Antibody mutations against an Enterococcus asini DUF2922 protein

How can an antibody cover a surface that is oily in the middle and polar at the edges? The site on this DUF2922 domain-containing protein from Enterococcus asini mixes leucines and aromatic rings with charged side chains and backbone groups that need hydrogen-bond partners. All structures and binding effects here come from computation, and none is measured.

Target: MKKLRMTFLDSEGKRRNLEPRLTADNLPELTVRDCMNVLRDLNLFEKDDVKLYDQVKEAKYIETIETPIFED

Starting antibody Fv: VH: EVQLQQSGPELEKPGASVKISCMASGYNSDMYIANWVKQSNGKSLEWIGNIFAAEDFTRYNQKFKDKATLTVDKSSSTAYMQLKSLTSEDSAVYYCARIDGLLSPSGVMDYWGQGTSVTVSS VL: DIVMTQSPATLSVTPGDRVSLSCRASQSIGNDLHWYQQKSHESPRLLIKYATESVIPSRFSGSGSGSDFTLSINSVEPEDVGVYYCQNYEDKVYTFGSGTKLEIK

Backbone model:
Amino acid sequence: MKKLRMTFLDSEGKRRNLEPRLTADNLPELTVRDCMNVLRDLNLFEKDDVKLYDQVKEAKYIETIETPIFED
Amino acid sequence: EVQLQQSGPELEKPGASVKISCMASGYNSDMYIANWVKQSNGKSLEWIGNIFAAEDFTRYNQKFKDKATLTVDKSSSTAYMQLKSLTSEDSAVYYCARIDGLLSPSGVMDYWGQGTSVTVSS
Amino acid sequence: DIVMTQSPATLSVTPGDRVSLSCRASQSIGNDLHWYQQKSHESPRLLIKYATESVIPSRFSGSGSGSDFTLSINSVEPEDVGVYYCQNYEDKVYTFGSGTKLEIK
């Protein structure tokens, strides 16, 4: 099952991951970029004077594959 | 198409609390910002606050900071607003409205619920 | 604190008229101005975003920038009866205008 991970840099340069719940597993780059740009530009999310979504850094799908070796 | 369904009308006594729900259908994601808007006397619109469902981050209009509490239940795609210490001035229609960041990343409130009427008896 | 002033408060028109609804911001807001229509017993509906971008092809168009904005209806029809709101987002605050009620003579 694929998960989307969107990574921002906060205003202190630290990585901030956002992993949404969604059923889509093949969103186009432009759609993901537009979403991240909206979150950055709304500028709603700040904690202790740190802007959480300050710079768009990367986005990727993460898939975990389990290959059994044995099962009793 | 996203559809927002709000809970039904409320009739309450002064001093009581009420909790209004707003559930999305046709969309199963926590990548939305749920806004709440008060409509008084059938015309004036006031923004109450919003919540980013994915992170539970909230922002409030200072006028409503001590009146409203916003929460979400991620598993049911439902946003909630609780109003406390009700007075007749809280009698209004309350709307939920969404900014949907992944399906239509516009930064504006483009999906609205049908509204919930709250009446506080005198 | 941004104040959005809409005029007129009520506009009575004849079907087929071209009309303009005004929204003025108390300071420059660039193009961060959106228009909504609310028909009787309905929730608001987004018509125009960012001053000029039509959401649905229609007889509605938006214009203006800075502090003066206009919603235009090039030929009013009876189904256009309702209240029209402008709305701004600035400094983490959403602000609505007081609305213009459009009615048919």

Numbering is sequential along each chain. Antibody residues are marked heavy-chain or light-chain, and unmarked residues belong to the target. Each variant is built on and compared with the template, the best design so far.

1. Q: What does heavy-chain Gly101Leu+Gly107Ile do? In CDR-H3, the first glycine grazes target Cys35, and the second Val38 and Leu42. A: The pair is predicted to improve binding and becomes the template. Heavy-chain Leu101 meets Val38 and Leu39, while heavy-chain Ile107 rests against Leu42. The added side chains probably bury greasy helix surface that glycine cannot cover.

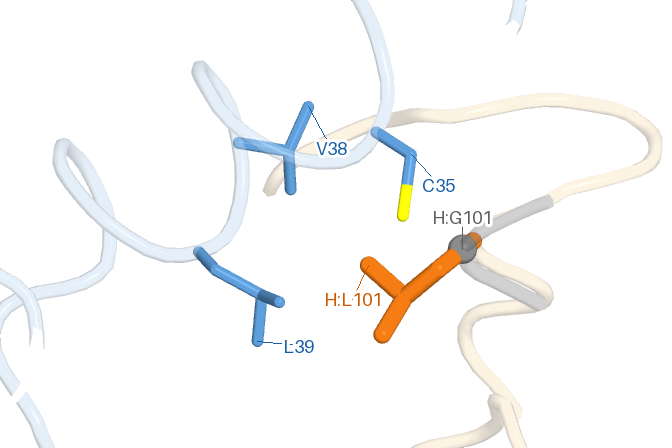
Heavy-chain Gly101Leu beside target Cys35, Val38 and Leu39, with the old residue gray, the new one orange and the target blue. Only one of the repeated predictions is pictured each time, with dashes for its possible hydrogen bonds; the text follows the consensus of the predictions, so the two can differ.

2. Q: What follows from heavy-chain Ser29Asp+Ile33Thr in CDR-H1? The serine skims Arg21 and Leu22, and the isoleucine touches Phe45. A: The pair is predicted to be harmless, with no gain, so the template stays. The aspartate remains peripheral, the threonine has no lasting contact, and heavy-chain Leu101 loses Val38 and Leu39. The contacts do not explain why these losses cost so little.

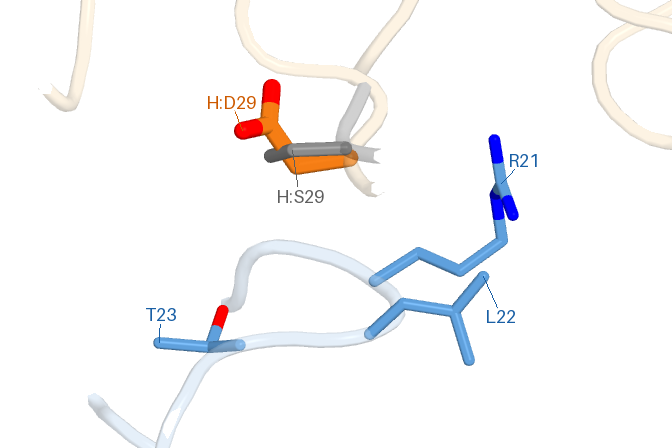
Heavy-chain Ser29Asp near target Arg21, Leu22 and Thr23.

3. Q: How does heavy-chain Asn28Asp+Val108Ala fare with light-chain Asp32Asn+Val93Arg? Only heavy-chain Asn28 reaches the target, brushing Arg21 and Leu22. A: This variant is expected to enhance affinity and becomes the template. Heavy-chain Asp28 forms a salt bridge with Arg21, while the other three still make no stable contact. Charge pairing is a plausible reason, though no mutation is tested alone.

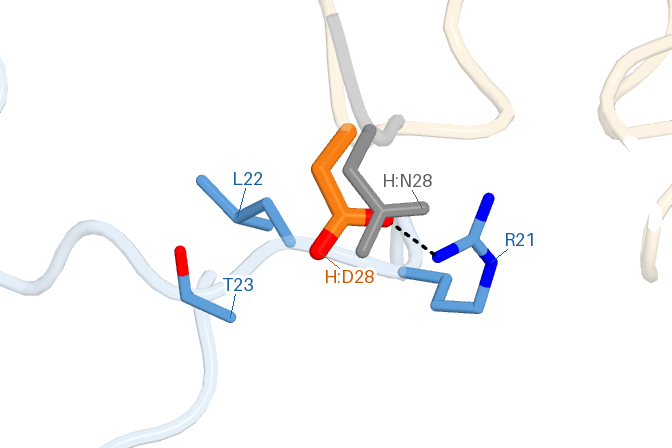
Heavy-chain Asn28Asp near target Arg21, Leu22 and Thr23.

4. Q: What about heavy-chain Asp28Asn+Asp30His+Leu101Pro+Ser106Asn? The aspartates hold Arg21 by its charge and its backbone, respectively. The leucine covers Cys35, Val38 and Leu39, and the serine grazes Val38. A: The set is predicted to impair binding severely. Proline keeps the helix contacts and histidine hydrogen-bonds to Arg21, but the salt bridge and backbone bonds vanish. A looser grip on Arg21 may be responsible.

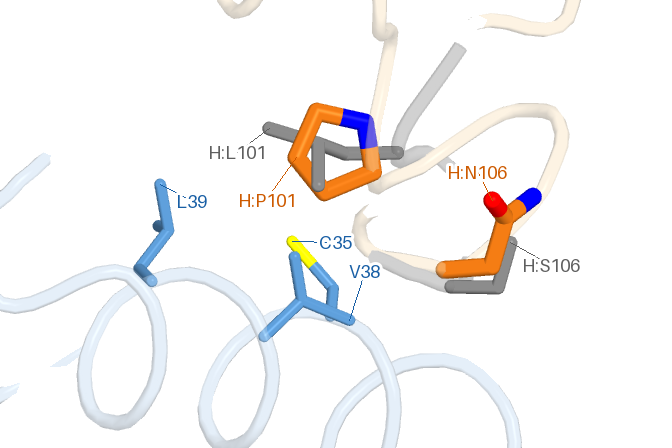
Heavy-chain Leu101Pro+Ser106Asn beside target Cys35, Val38 and Leu39.

5. Q: What happens with heavy-chain Phe52Met+Phe57Tyr+Pro105Lys and light-chain Lys92Tyr? The CDR-H2 phenylalanines together cover Leu18, Leu39, Phe45, Leu52 and Tyr53. The proline touches Asp34, and the lysine pairs with Glu46. A: The variant is predicted to bind more weakly. Heavy-chain Lys105 gains a salt bridge with Asp34, and light-chain Tyr92 trades one for hydrogen bonds to Asn43 and Glu46. The CDR-H2 replacements retain only Leu39 and Phe45, suggesting that the polar gains cannot repay the lost packing.

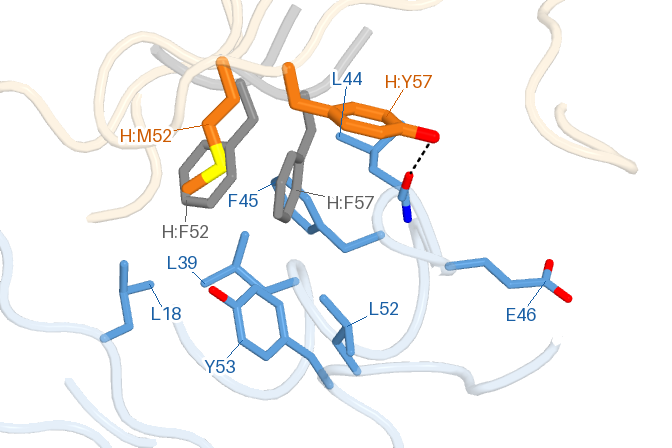
Heavy-chain Phe52Met+Phe57Tyr among target Leu18, Leu39, Phe45, Leu52 and Tyr53.

6. Q: What comes of heavy-chain Ile33Phe+Glu55Val+Arg59Tyr with light-chain Tyr94Trp? The isoleucine and tyrosine lightly touch Leu42, the glutamate meets Leu18, and the arginine bonds to the Leu44 backbone. A: These mutations are expected to help, and all enter the template. Heavy-chain Phe33 spans Leu42, Leu44 and Phe45, heavy-chain Tyr59 lies against Leu44, and light-chain Trp94 covers Leu42. Aromatic cover of this hydrophobic stretch seems to outweigh the lost hydrogen bond and reduced contact with Leu52 and Tyr53.

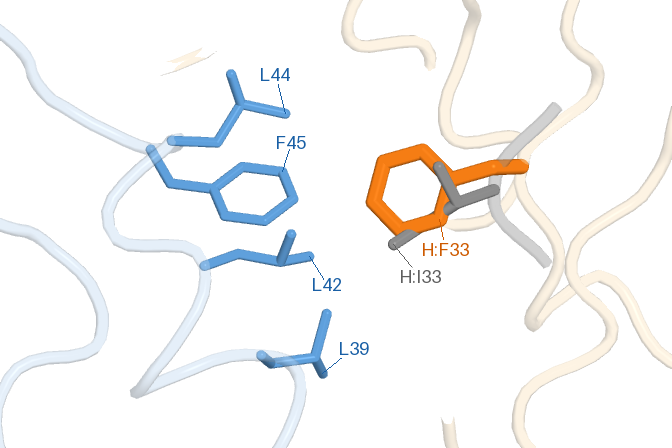
Heavy-chain Ile33Phe beside target Leu39, Leu42, Leu44 and Phe45.

7. Q: How does heavy-chain Asp30Gln fare with light-chain Lys92Ser? The aspartate touches Pro20 and bonds to the Arg21 backbone, while the lysine touches Leu44 and pairs with Glu46. A: Reduced affinity is expected. Glutamine still bonds to Arg21, but the backbone-to-backbone link goes, as does the bond from heavy-chain Ser29. The new light-chain serine cannot form the salt bridge. Weakening either polar edge could explain the result.

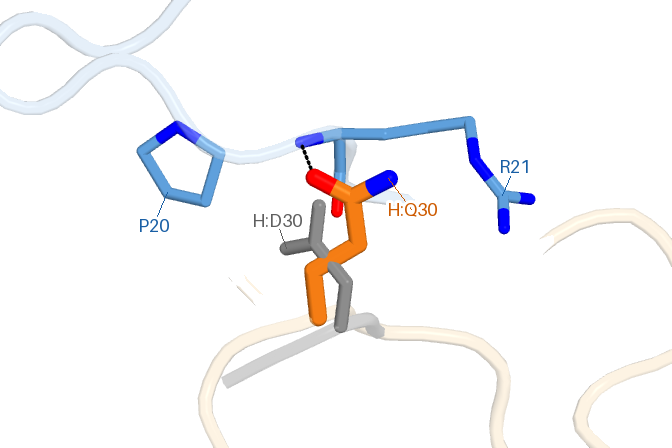
Heavy-chain Asp30Gln beside target Pro20 and Arg21.

8. Q: What does heavy-chain Asp28Met+Phe57Ile+Tyr59Phe+Leu101Tyr do? In this template the aspartate only skims Arg21, Leu22 and Thr23. Both rings touch Leu44, and the leucine covers Cys35, Val38 and Leu39. A: The combination is predicted to be very harmful. Methionine gains backbone bonding to Thr23 and the new phenylalanine reaches Phe45, but isoleucine loses Leu44 and tyrosine loses Cys35. Light-chain Trp94 also leaves Leu42, so the hydrophobic center probably fits less well.

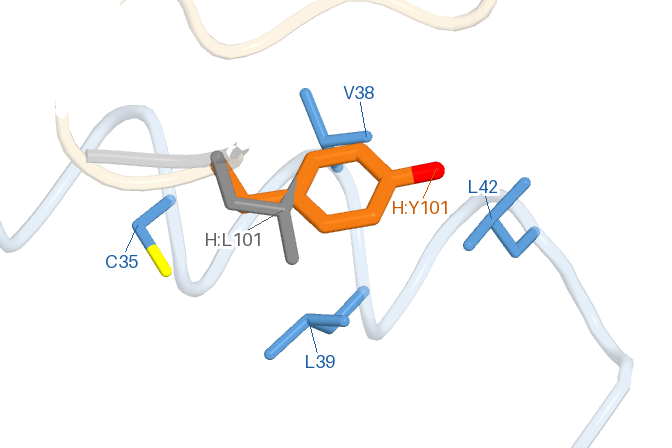
Heavy-chain Leu101Tyr beside target Cys35, Val38, Leu39 and Leu42.

9. Q: What about heavy-chain Phe57Ile with light-chain Trp94Phe? The first ring covers Leu44 and Phe45, and the second covers Leu42. A: This pair is expected to hurt. Isoleucine retains only Phe45, and light-chain Phe94 has no lasting contact. Both remain hydrophobic, so size and shape likely matter too.

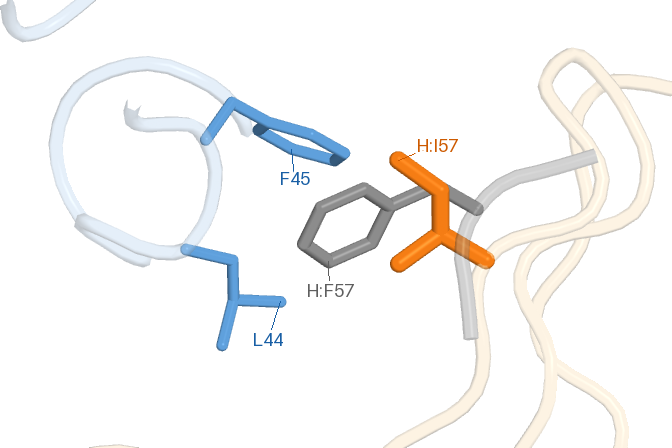
Heavy-chain Phe57Ile beside target Leu44 and Phe45.

10. Q: What follows from heavy-chain Tyr59Met with light-chain Trp94Tyr, whose old rings rest on Leu44 and Leu42, respectively? A: Weaker binding is predicted. Methionine keeps Leu44, but light-chain Tyr94 hardly reaches Leu42. Together with the previous variant, this suggests that tryptophan's larger ring is useful here, although neither isolates it.

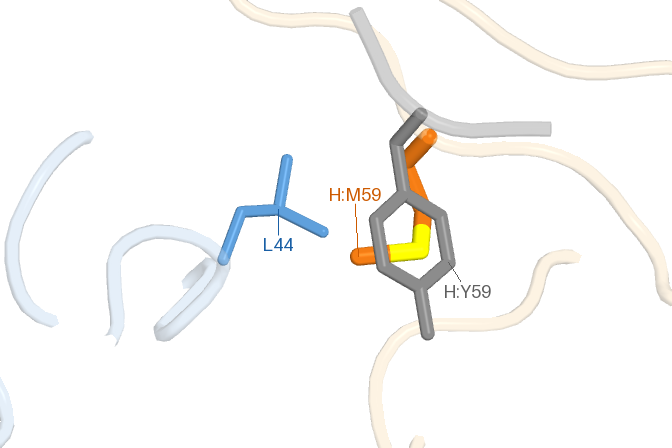
Heavy-chain Tyr59Met beside target Leu44.

11. Q: How does heavy-chain Asp28Pro+Ser29Phe+Phe33Ile+Val55Glu fare? The aspartate and valine make only glancing contacts, the serine bonds to the Arg21 backbone, and the phenylalanine spans Leu42, Leu44 and Phe45. A: The set is predicted to impair binding. Proline meets Leu22, and glutamate gains a salt bridge with Arg16 and a hydrogen bond to Tyr53. However, heavy-chain Phe29 has no stable partner and isoleucine only brushes Leu42 and Phe45. These losses apparently outweigh the gains.

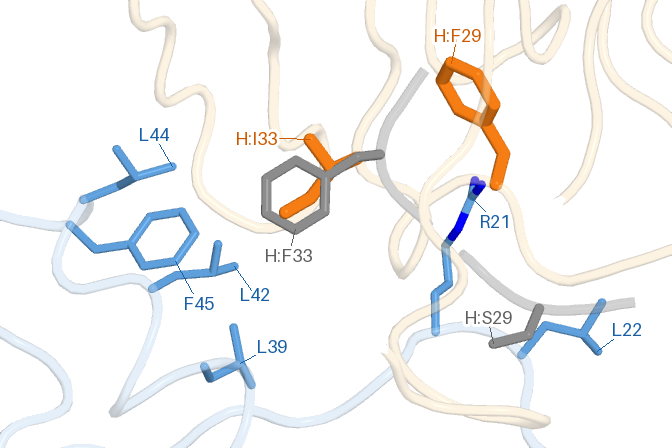
Heavy-chain Phe33Ile+Ser29Phe near target Arg21, Leu42, Leu44 and Phe45.

12. Q: What happens with heavy-chain Ser29Ala+Phe33Pro+Val55Tyr and light-chain Tyr89Phe? The serine and tyrosine bond to the backbone of Arg21 and Leu42, respectively. The phenylalanine covers Leu42, Leu44 and Phe45, and the valine grazes Leu18 and Tyr53. A: Affinity is expected to fall sharply. Heavy-chain Tyr55 meets Leu18, but alanine and proline lose their contacts, and light-chain Phe89 touches Leu42 without bonding. Removing both hydroxyls and a central ring probably weakens several anchors at once.

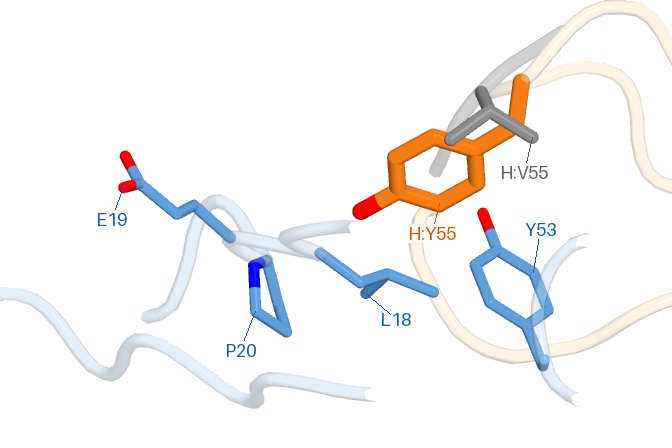
Heavy-chain Val55Tyr near target Leu18, Pro20 and Tyr53.

13. Q: What comes of heavy-chain Ser29Asp+Phe33Ile+Tyr59Arg+Leu102Phe? The serine bonds to Arg21, both rings touch Leu44, and the leucine meets Leu27 and Cys35. A: Predicted binding is about unchanged, and the template stays. Heavy-chain Phe102 additionally reaches Leu4, Met6, Pro20 and Thr31, while the arginine bonds to the Leu44 backbone. These gains may offset the serine's lost bond and isoleucine's thinner packing.

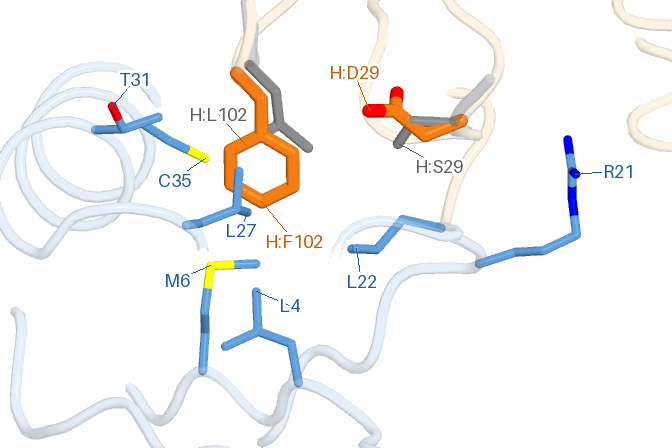
Heavy-chain Leu102Phe+Ser29Asp near target Leu4, Met6, Arg21, Leu27 and Cys35.

14. Q: What does heavy-chain Asp30Gln+Phe33Tyr+Tyr59Asp do with light-chain Tyr89Phe? The aspartate bonds to the Arg21 backbone, both heavy-chain rings touch Leu44, and the light-chain tyrosine bonds to Leu42. A: The variant is predicted to bind much more weakly. Heavy-chain Tyr33 preserves the ring contacts, but heavy-chain Asp59 scarcely reaches Leu44. The backbone-to-backbone link with Arg21 and the bond to Leu42 disappear. Those losses, plus a charge beside leucine, are plausible causes.

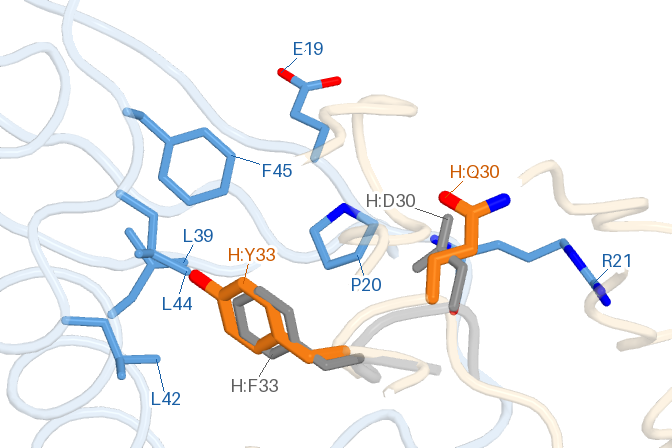
Heavy-chain Phe33Tyr+Asp30Gln near target Pro20, Arg21, Leu42, Leu44 and Phe45.

15. Q: How about heavy-chain Asp28Arg+Asp30Ile+Phe33Trp+Leu101Val? The first aspartate skims Arg21 and the second bonds to it. The phenylalanine spans Leu42, Leu44 and Phe45, and the leucine covers Cys35, Val38 and Leu39. A: This set is expected to hurt badly. Isoleucine touches Arg21 without hydrogen bonds, tryptophan loses Leu42, and valine loses Val38. Besides these losses, the new arginine may repel Arg21.

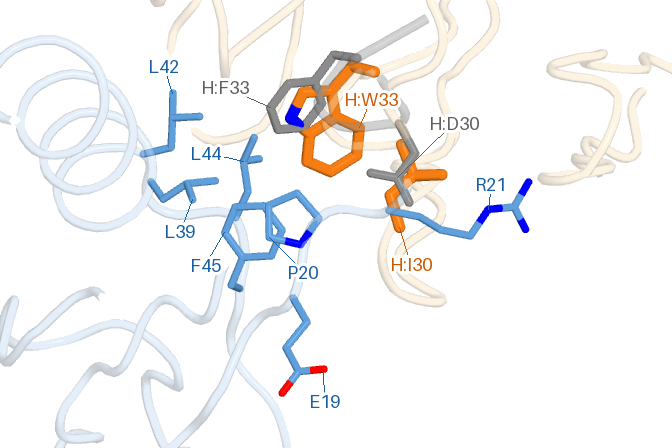
Heavy-chain Phe33Trp+Asp30Ile near target Pro20, Arg21, Leu42, Leu44 and Phe45.

16. Q: What follows from heavy-chain Ser29Ala+Phe52Glu+Val55Pro+Phe57Gln? The serine bonds to Arg21, the valine grazes Leu18 and Tyr53, and the rings together cover Leu18, Leu39, Leu44 and Phe45. A: A large loss of affinity is predicted. Alanine loses its contact and proline meets Phe45. Glutamate lies against Leu44 and Phe45, while glutamine only brushes Leu44 and Glu46. Putting polar groups on this oily patch probably costs hydration without adequate return.

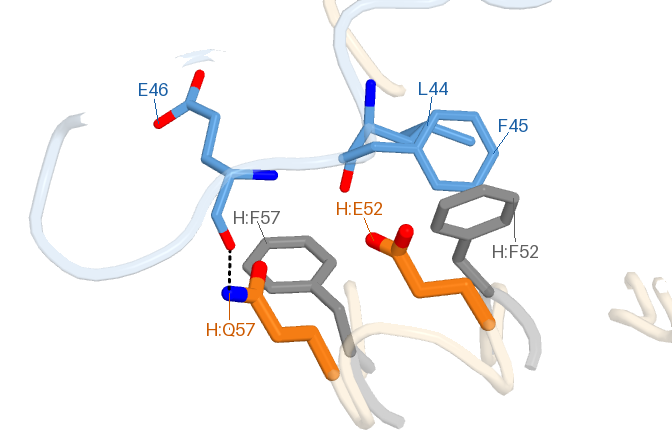
Heavy-chain Phe52Glu+Phe57Gln near target Leu44, Phe45 and Glu46, with the old binder superimposed on the new pose.

The best design is variant 6, which also carries the mutations of variants 1 and 3. It is predicted to bind much more tightly than the starting antibody, with a confidently modelled interface.

Final antibody Fv: VH: EVQLQQSGPELEKPGASVKISCMASGYDSDMYFANWVKQSNGKSLEWIGNIFAAVDFTYYNQKFKDKATLTVDKSSSTAYMQLKSLTSEDSAVYYCARIDLLLSPSIAMDYWGQGTSVTVSS VL: DIVMTQSPATLSVTPGDRVSLSCRASQSIGNNLHWYQQKSHESPRLLIKYATESVIPSRFSGSGSGSDFTLSINSVEPEDVGVYYCQNYEDKRWTFGSGTKLEIK

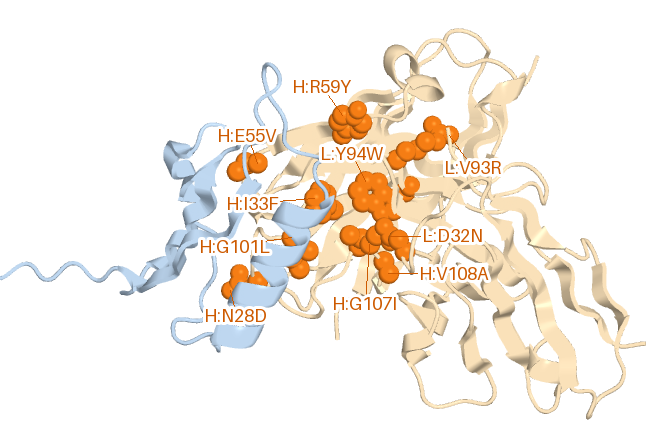
The final complex, with the target pale blue, the antibody pale orange and side chains that differ from the start as orange spheres.

What does this target want? Bearing in mind that mutations are tested only in groups, the predictions favor broad hydrophobic cover. Aliphatic heavy-chain Leu101 and Ile107 suit the helix from Cys35 to Leu42. Aromatic heavy-chain Phe33, Phe52, Phe57 and Tyr59, with light-chain Trp94, suit the patch around Leu42, Leu44 and Phe45. Heavy-chain Met31 covers Met6, Leu18 and Pro20, and heavy-chain position 102 appears to accept leucine or phenylalanine.

At the edges, the predictions favor heavy-chain Ser29 and Asp30 bonding to the Arg21 backbone, perhaps with an acid at heavy-chain position 28. They also favor light-chain Tyr89 bonding to the Leu42 backbone and light-chain Lys92 pairing with Glu46. They generally disfavor shrinking the central rings, placing acids against the hydrophobic patch, or giving up packing and backbone bonds for new salt bridges at the rim.